The target was the sulfur carrier protein ThiS.

Target sequence: MSIQANSTQATSTQTGSTQIRLNGDPHTLTAGHTVADLVEQLGLSGRRIAVEINEEIVPRSQHADTRLVDGDHVEVVHAIGGG

Starting antibody Fv, with each chain numbered sequentially: VH: QVQLQQSGAELVKPGASVKLSCTPSGFSITDAHIQWVKQRPEQGLEWIGRINPSYGIIKYDPKFQGKATITADTSSNTAYLQLSSLTSEDTAVYYCASGEYVHLRNYAMRYWGQGTTVTVSS VL: DIEMTQSPSSLGVSVGEKVTMSCKSSQNLFLSDINLNFLAWYQQKPGQSPKLLIYWASFRDSGVPDRFTGTGSGTDFTLTISSVKAEDLAVYYCQQYLTTPYTFGAGTKLELK

Structure prediction before any mutation:
Amino acid sequence: MSIQANSTQATSTQTGSTQIRLNGDPHTLTAGHTVADLVEQLGLSGRRIAVEINEEIVPRSQHADTRLVDGDHVEVVHAIGGG
Amino acid sequence: QVQLQQSGAELVKPGASVKLSCTPSGFSITDAHIQWVKQRPEQGLEWIGRINPSYGIIKYDPKFQGKATITADTSSNTAYLQLSSLTSEDTAVYYCASGEYVHLRNYAMRYWGQGTTVTVSS
Amino acid sequence: DIEMTQSPSSLGVSVGEKVTMSCKSSQNLFLSDINLNFLAWYQQKPGQSPKLLIYWASFRDSGVPDRFTGTGSGTDFTLTISSVKAEDLAVYYCQQYLTTPYTFGAGTKLELK
């Protein structure tokens, strides 16, 4: 009995990344990254920040469950000082 | 000095459409959000929507979906509000408003245009 | 949608009196992530465009006199005028700007006796 081992699937290094805008600037993430991953990458875990995706607030309780996708406009808003 | 200059008064018939303009001076619309507010005679304020011209992101109050179309032309530094299928309920003053660029996403409306009166009459 | 309820709908006062007016939201406007309340107060004098008075519930906009004070958090907010002047004749609106659609209260009309 011949068994066809199909362990190779189309995995693209190009599709392994996500392109967003972060505070107006181009930013590249690993595909599948969440808001929580982005916040950690920026060194802002535990800081007083708010995150918006496409001009809607993503509360901290949702950061781990919110994935970023190509074309997202992400704003990280720092507490206090207005502006 | 920041000002928002709005287009002149409109007297229109039911069923027509009208396109109102809002041109800031003192800043580029790509640096801000332009918001639109309706005020019927002797009534309060109703938020219609806003546009971020830099990102092309537009938000509407669902009550104005299909009635209002918000656009911007960055080359002329002008935002527009188009109102379609006009009825007497659309008779109002229409304001545009904006803040300056906002690092904390402060959407409070610091600058207001003078308002454009739209009168829909049969 | 977040409903904004203002009270009273109107009130009459004398020059020099302290005035308070209430704004209540149907949902919490406090975002603990950055410790801000997404509430603004506007003044509209007869025949004029609205003017921003207060943002983030308690921050006076540039040029707004010290007699105007915004207080409150969460769902209950108050605008206070410590000593009313004749030029304060206006309708005062609160507005939430936490989530779209942004919504205004119906206004409190301040009338001088």

All structures and effects described here were computed, and none was confirmed by experiment.

The first trial combined heavy Tyr55Arg with light Asp33Pro and Asn35Gln. Heavy Tyr55 had hydrogen-bonded to the target's Gly24 and Glu75, light Asp33 to the backbone of target Ile49 and Arg60, and light Asn35 to target Arg48. Predicted affinity decreased. Heavy Arg55 formed a salt bridge with Glu75, but both light positions lost their hydrogen bonds. Proline lacks a backbone NH, which may have loosened CDR-L1.

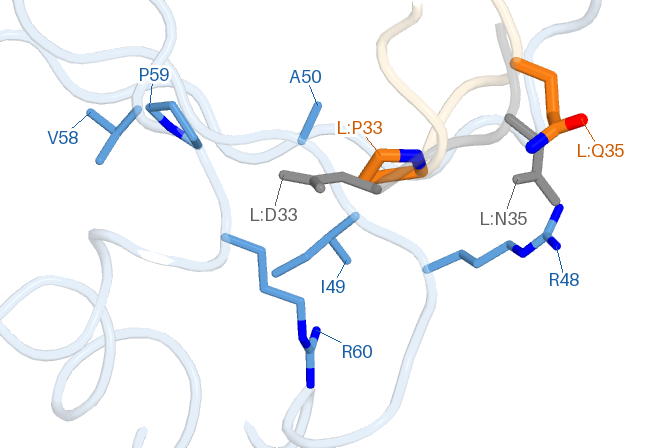
Light Asp33Pro and Asn35Gln near target Arg48, Ile49 and Arg60, with old side chains gray, new ones orange and target residues blue. In every panel, a dashed line is a polar contact in that particular model; the text counts only contacts that most of the models share.

Light Trp56Gln replaced a CDR-L2 ring that lay against target Gly82. Predicted binding was essentially unchanged. The glutamine made no lasting contact, suggesting that this end of the target contributed little.

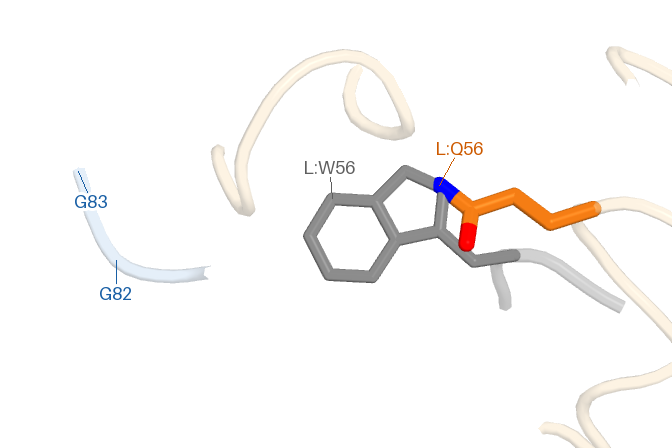
Light Trp56Gln beside target Gly82 and Gly83.

Heavy Arg105Ile altered a CDR-H3 residue that touched target Val77 and formed a salt bridge with Glu52. Predicted affinity increased, and the variant became the incumbent. The isoleucine retained contact with both strand residues, and heavy Tyr107 settled against Glu52. A compact hydrophobic side chain apparently suited the surface around Val77 well enough to outweigh the lost charge pair.

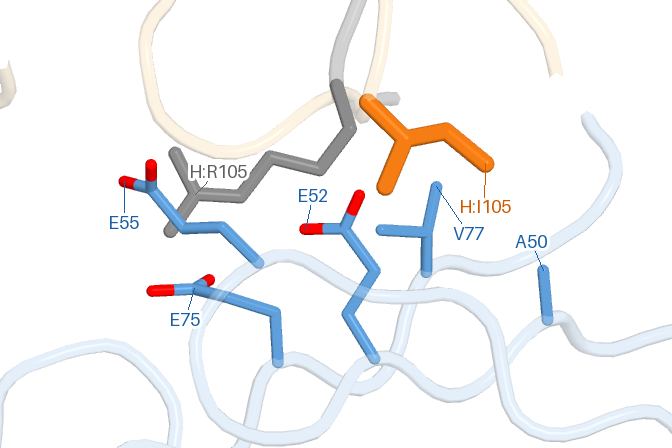
Heavy Arg105Ile near target Glu52 and Val77.

Next came heavy Tyr55Lys with light Tyr97Phe. The heavy tyrosine touched target His73 and hydrogen-bonded to Glu75, while the light one had no stable contact. The predicted effect was about neutral, and neither was retained. The lysine kept His73 and paired with Glu75, perhaps an even exchange of polar interactions.

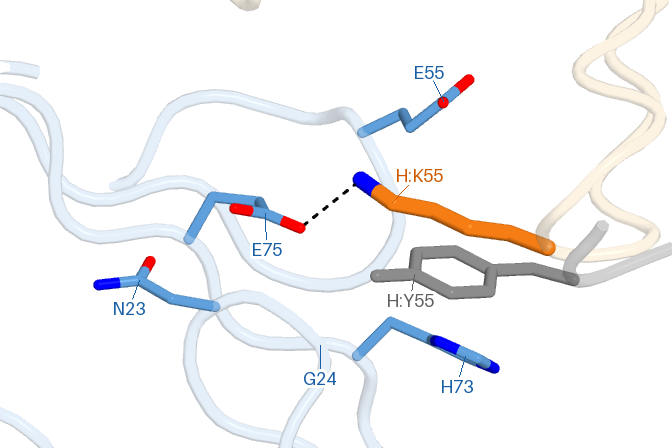
Heavy Tyr55Lys near target His73 and Glu75.

Light Asp33Glu and Phe38Arg changed the residue bonded to target Ile49 and Arg60 and a ring resting on target Ile57. Computed binding went down sharply. No reliable complex emerged, so a longer acid and a charge beside a hydrophobic residue remained only possible causes.

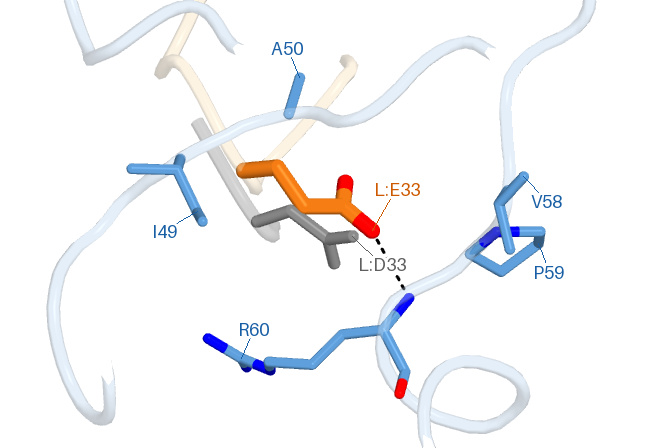
Light Asp33Glu near target Ile49 and Arg60.

Heavy Ile57Tyr was tried with light Leu36Met and Phe38Tyr. Heavy Ile57 lay against target Asn54, Glu55 and His73, light Phe38 met target Ile57, and light Leu36 had no regular partner. The combination was predicted to be very damaging. Although heavy Tyr57 added hydrogen bonds to Asn54 and His73, light Tyr38 left its partner and heavy Tyr55 lost its bond to Glu75. The new bonds may not have compensated for disturbed packing.

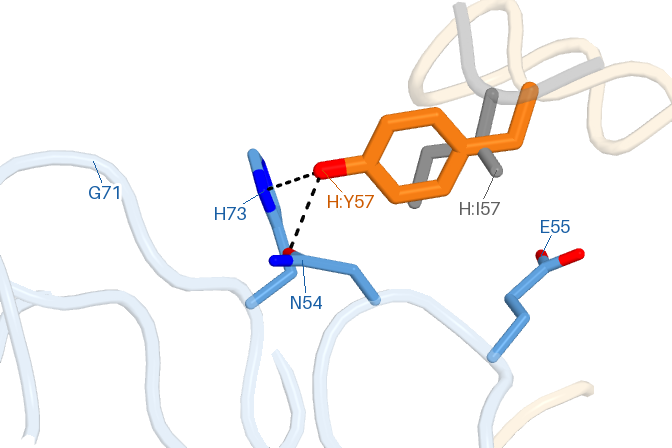
Heavy Ile57Tyr near target Asn54, Glu55 and His73.

The following trial joined heavy Ile57Val to light Ile34His and Leu98Phe. Besides shortening the side chain against target Asn54, Glu55 and His73, it changed light Ile34, which sat on target Ile49, Ala50 and Ala79, and light Leu98, which grazed target Ile57. Predicted binding was greatly reduced. The binding mode was too uncertain to interpret, and no single substitution could be blamed.

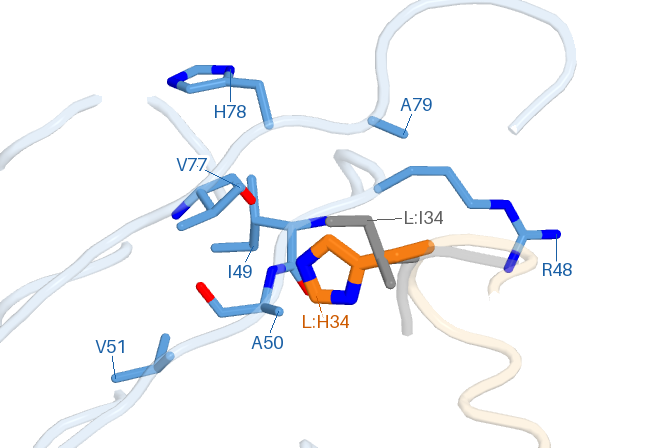
Light Ile34His, laid onto the earlier design's pose, near target Ile49, Ala50 and Ala79.

Light Leu31Val, Ser32Tyr and Ile34Ala altered CDR-L1 residues touching target Ile57, Arg48 and the Ala50 patch, respectively. Predicted affinity decreased steeply. The valine and tyrosine kept their partners, but the alanine only skimmed the surface, making lost hydrophobic contact a plausible contributor.

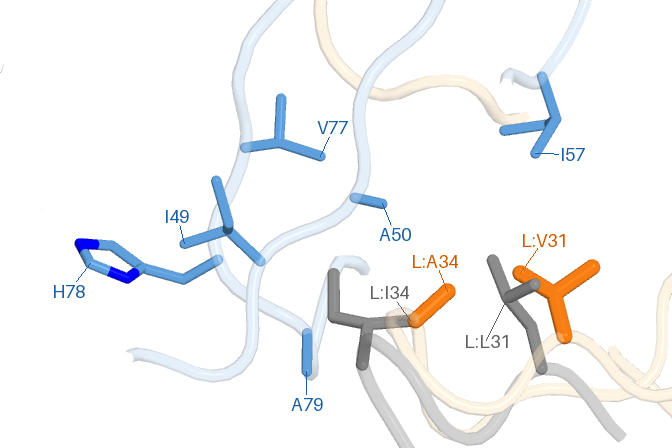
Light Ile34Ala and Leu31Val near target Ala50, Ile57 and Ala79.

Light Ser32Asp was paired with light Phe59Tyr. The serine bonded to target Arg48 through its backbone, and the phenylalanine touched target Gly83. The pair was predicted to be tolerated, without displacing the incumbent. The aspartate added a salt bridge to Arg48, while the tyrosine lost Gly83. Either both changes mattered little or they cancelled.

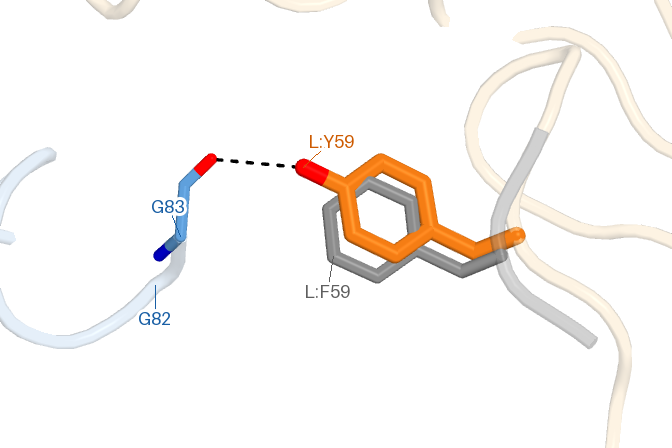
Light Phe59Tyr beside target Gly82 and Gly83.

Light Ile34His was then tested alone, at the position covering target Ile49, Ala50 and Ala79. The predicted effect was strongly negative, and the complex could not be placed with confidence. This substitution alone was therefore sufficient for a large loss, probably because a polar ring fitted the aliphatic patch poorly.

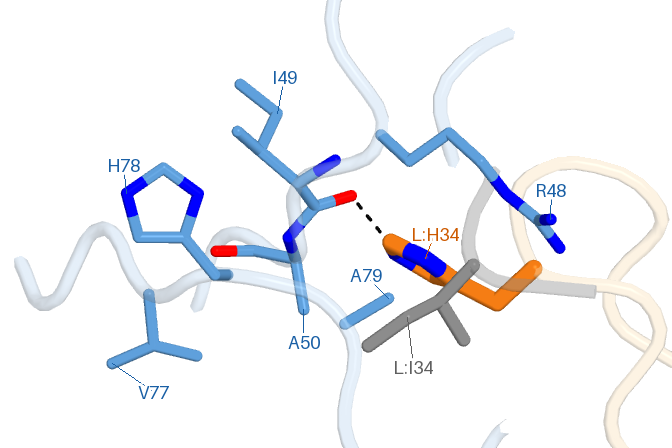
Light Ile34His near target Ile49, Ala50 and Ala79.

Light Ile34Trp and Asn35Gln changed the same isoleucine and its neighbour against target Arg48. Computed binding went far down. The tryptophan reached target Val77 and His78, but the glutamine scarcely met Arg48, and light Asp33 lost its backbone bond to Ile49. The large ring may have displaced the loop, though the glutamine could have shared responsibility.

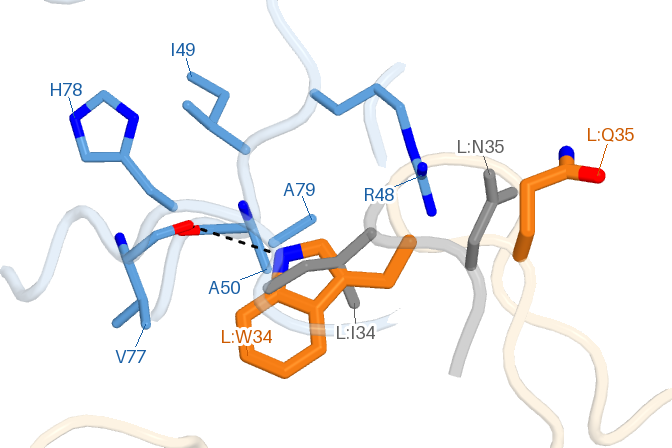
Light Ile34Trp and Asn35Gln near target Arg48, Ile49 and Val77.

Light Ser32Trp enlarged the residue whose backbone bonded to target Arg48. Predicted binding was reduced. That bond survived and the ring reached target Arg60, so the contacts offered no clear explanation.

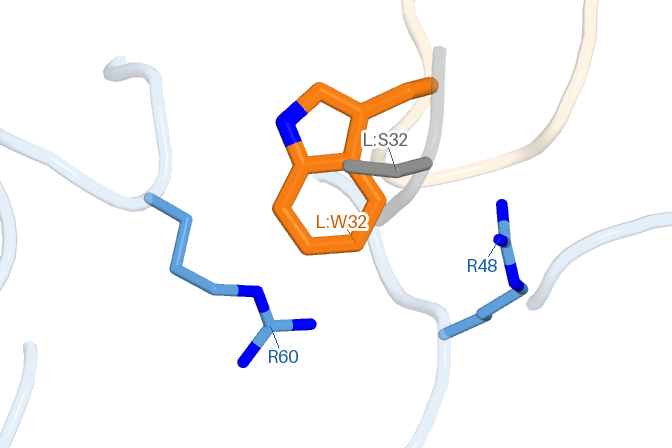
Light Ser32Trp with target Arg48 and Arg60.

Heavy Ile57Val and Ile105Phe changed the residues over target Asn54, Glu55 and His73 and over target Glu52 and Val77. Predicted affinity decreased greatly. The phenylalanine spread further across the strands, whereas the valine kept only Glu55. Both the lost coverage and the added bulk may have been costly.

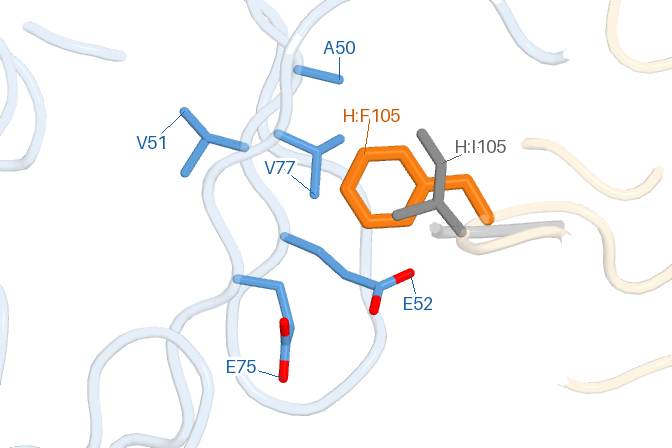
Heavy Ile105Phe near target Ala50, Glu52 and Val77.

Heavy Tyr55Lys, at the site facing target His73 and Glu75, returned alongside heavy Leu104Pro, whose leucine had no persistent contact. The pair was predicted to be advantageous and was carried forward. The lysine again paired with Glu75, the proline lay against Glu75 and Val77, and the heavy Ile105 backbone bonded to Glu52. Since the lysine had brought no gain in its earlier pairing, a proline-stiffened CDR-H3 was a likely contributor, though it was never tested alone.

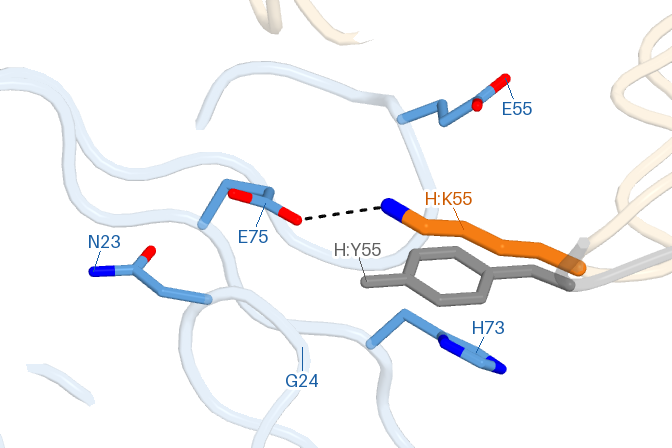
Heavy Tyr55Lys near target His73 and Glu75.

Heavy Ala32Gly and Tyr101Ile were combined with light Tyr102Leu, all at positions without sustained target contact. Computed binding went up, and this variant became the incumbent. The new residues also stayed clear of the target, but the heavy Lys55 backbone bonded to His73 and heavy Ile105 regained contact with Glu52, while heavy His33 and Arg50 lost hydrogen bonds to Glu55. The benefit was presumably indirect, through loop positioning, and could not be assigned to one substitution.

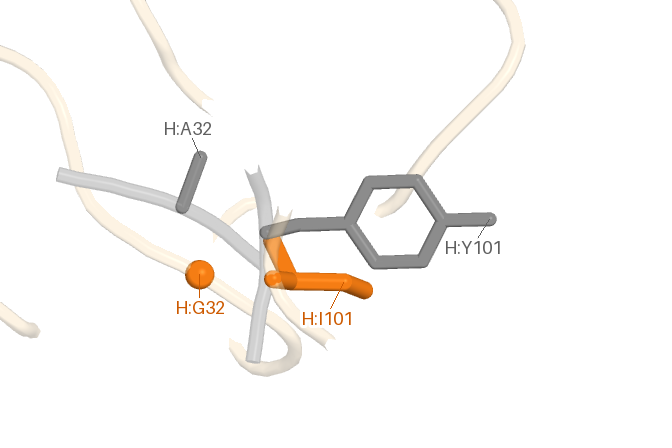
Heavy Ala32Gly and Tyr101Ile, with no target residue close enough to be drawn.

This last incumbent was the best design, with far better predicted binding than the start. It carried heavy Ala32Gly, Tyr55Lys, Tyr101Ile, Leu104Pro and Arg105Ile, and light Tyr102Leu.

Final sequence: VH: QVQLQQSGAELVKPGASVKLSCTPSGFSITDGHIQWVKQRPEQGLEWIGRINPSKGIIKYDPKFQGKATITADTSSNTAYLQLSSLTSEDTAVYYCASGEIVHPINYAMRYWGQGTTVTVSS VL: DIEMTQSPSSLGVSVGEKVTMSCKSSQNLFLSDINLNFLAWYQQKPGQSPKLLIYWASFRDSGVPDRFTGTGSGTDFTLTISSVKAEDLAVYYCQQYLTTPLTFGAGTKLELK

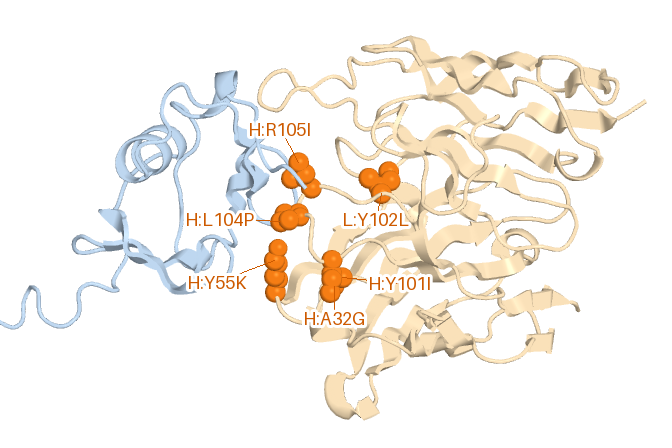
The final complex, with the target pale blue, the binder pale orange and side chains differing from the start as orange spheres.

Overall, the predictions favored compact hydrophobic residues on the target's strands: light Ile34 over Ala50 and Ala79, and heavy Pro104 and Ile105 around Val77. Target Glu55, Glu56 and Glu75 were met by basic residues, heavy Arg50, Lys59 and Lys55 respectively, while Glu52 was served by a hydrogen bond from heavy Tyr107. Light Ser32, Asp33 and Asn35 supplied short polar residues along target Arg48, Ile49 and Arg60. Light Leu31 and Phe38 covered target Ile57, and heavy Ile57 lay against Asn54 and His73.

The predictions most clearly disfavored histidine at light 34 and tryptophan at light 32. Other replacements of light Ile34, and those of light Asp33, Asn35 and Phe38 or heavy Ile57, also accompanied losses, though only in combinations. Extra contacts from large aromatic rings did not bring predicted gains, and the favored designs kept CDR-L1 intact while refining the fit of CDR-H3.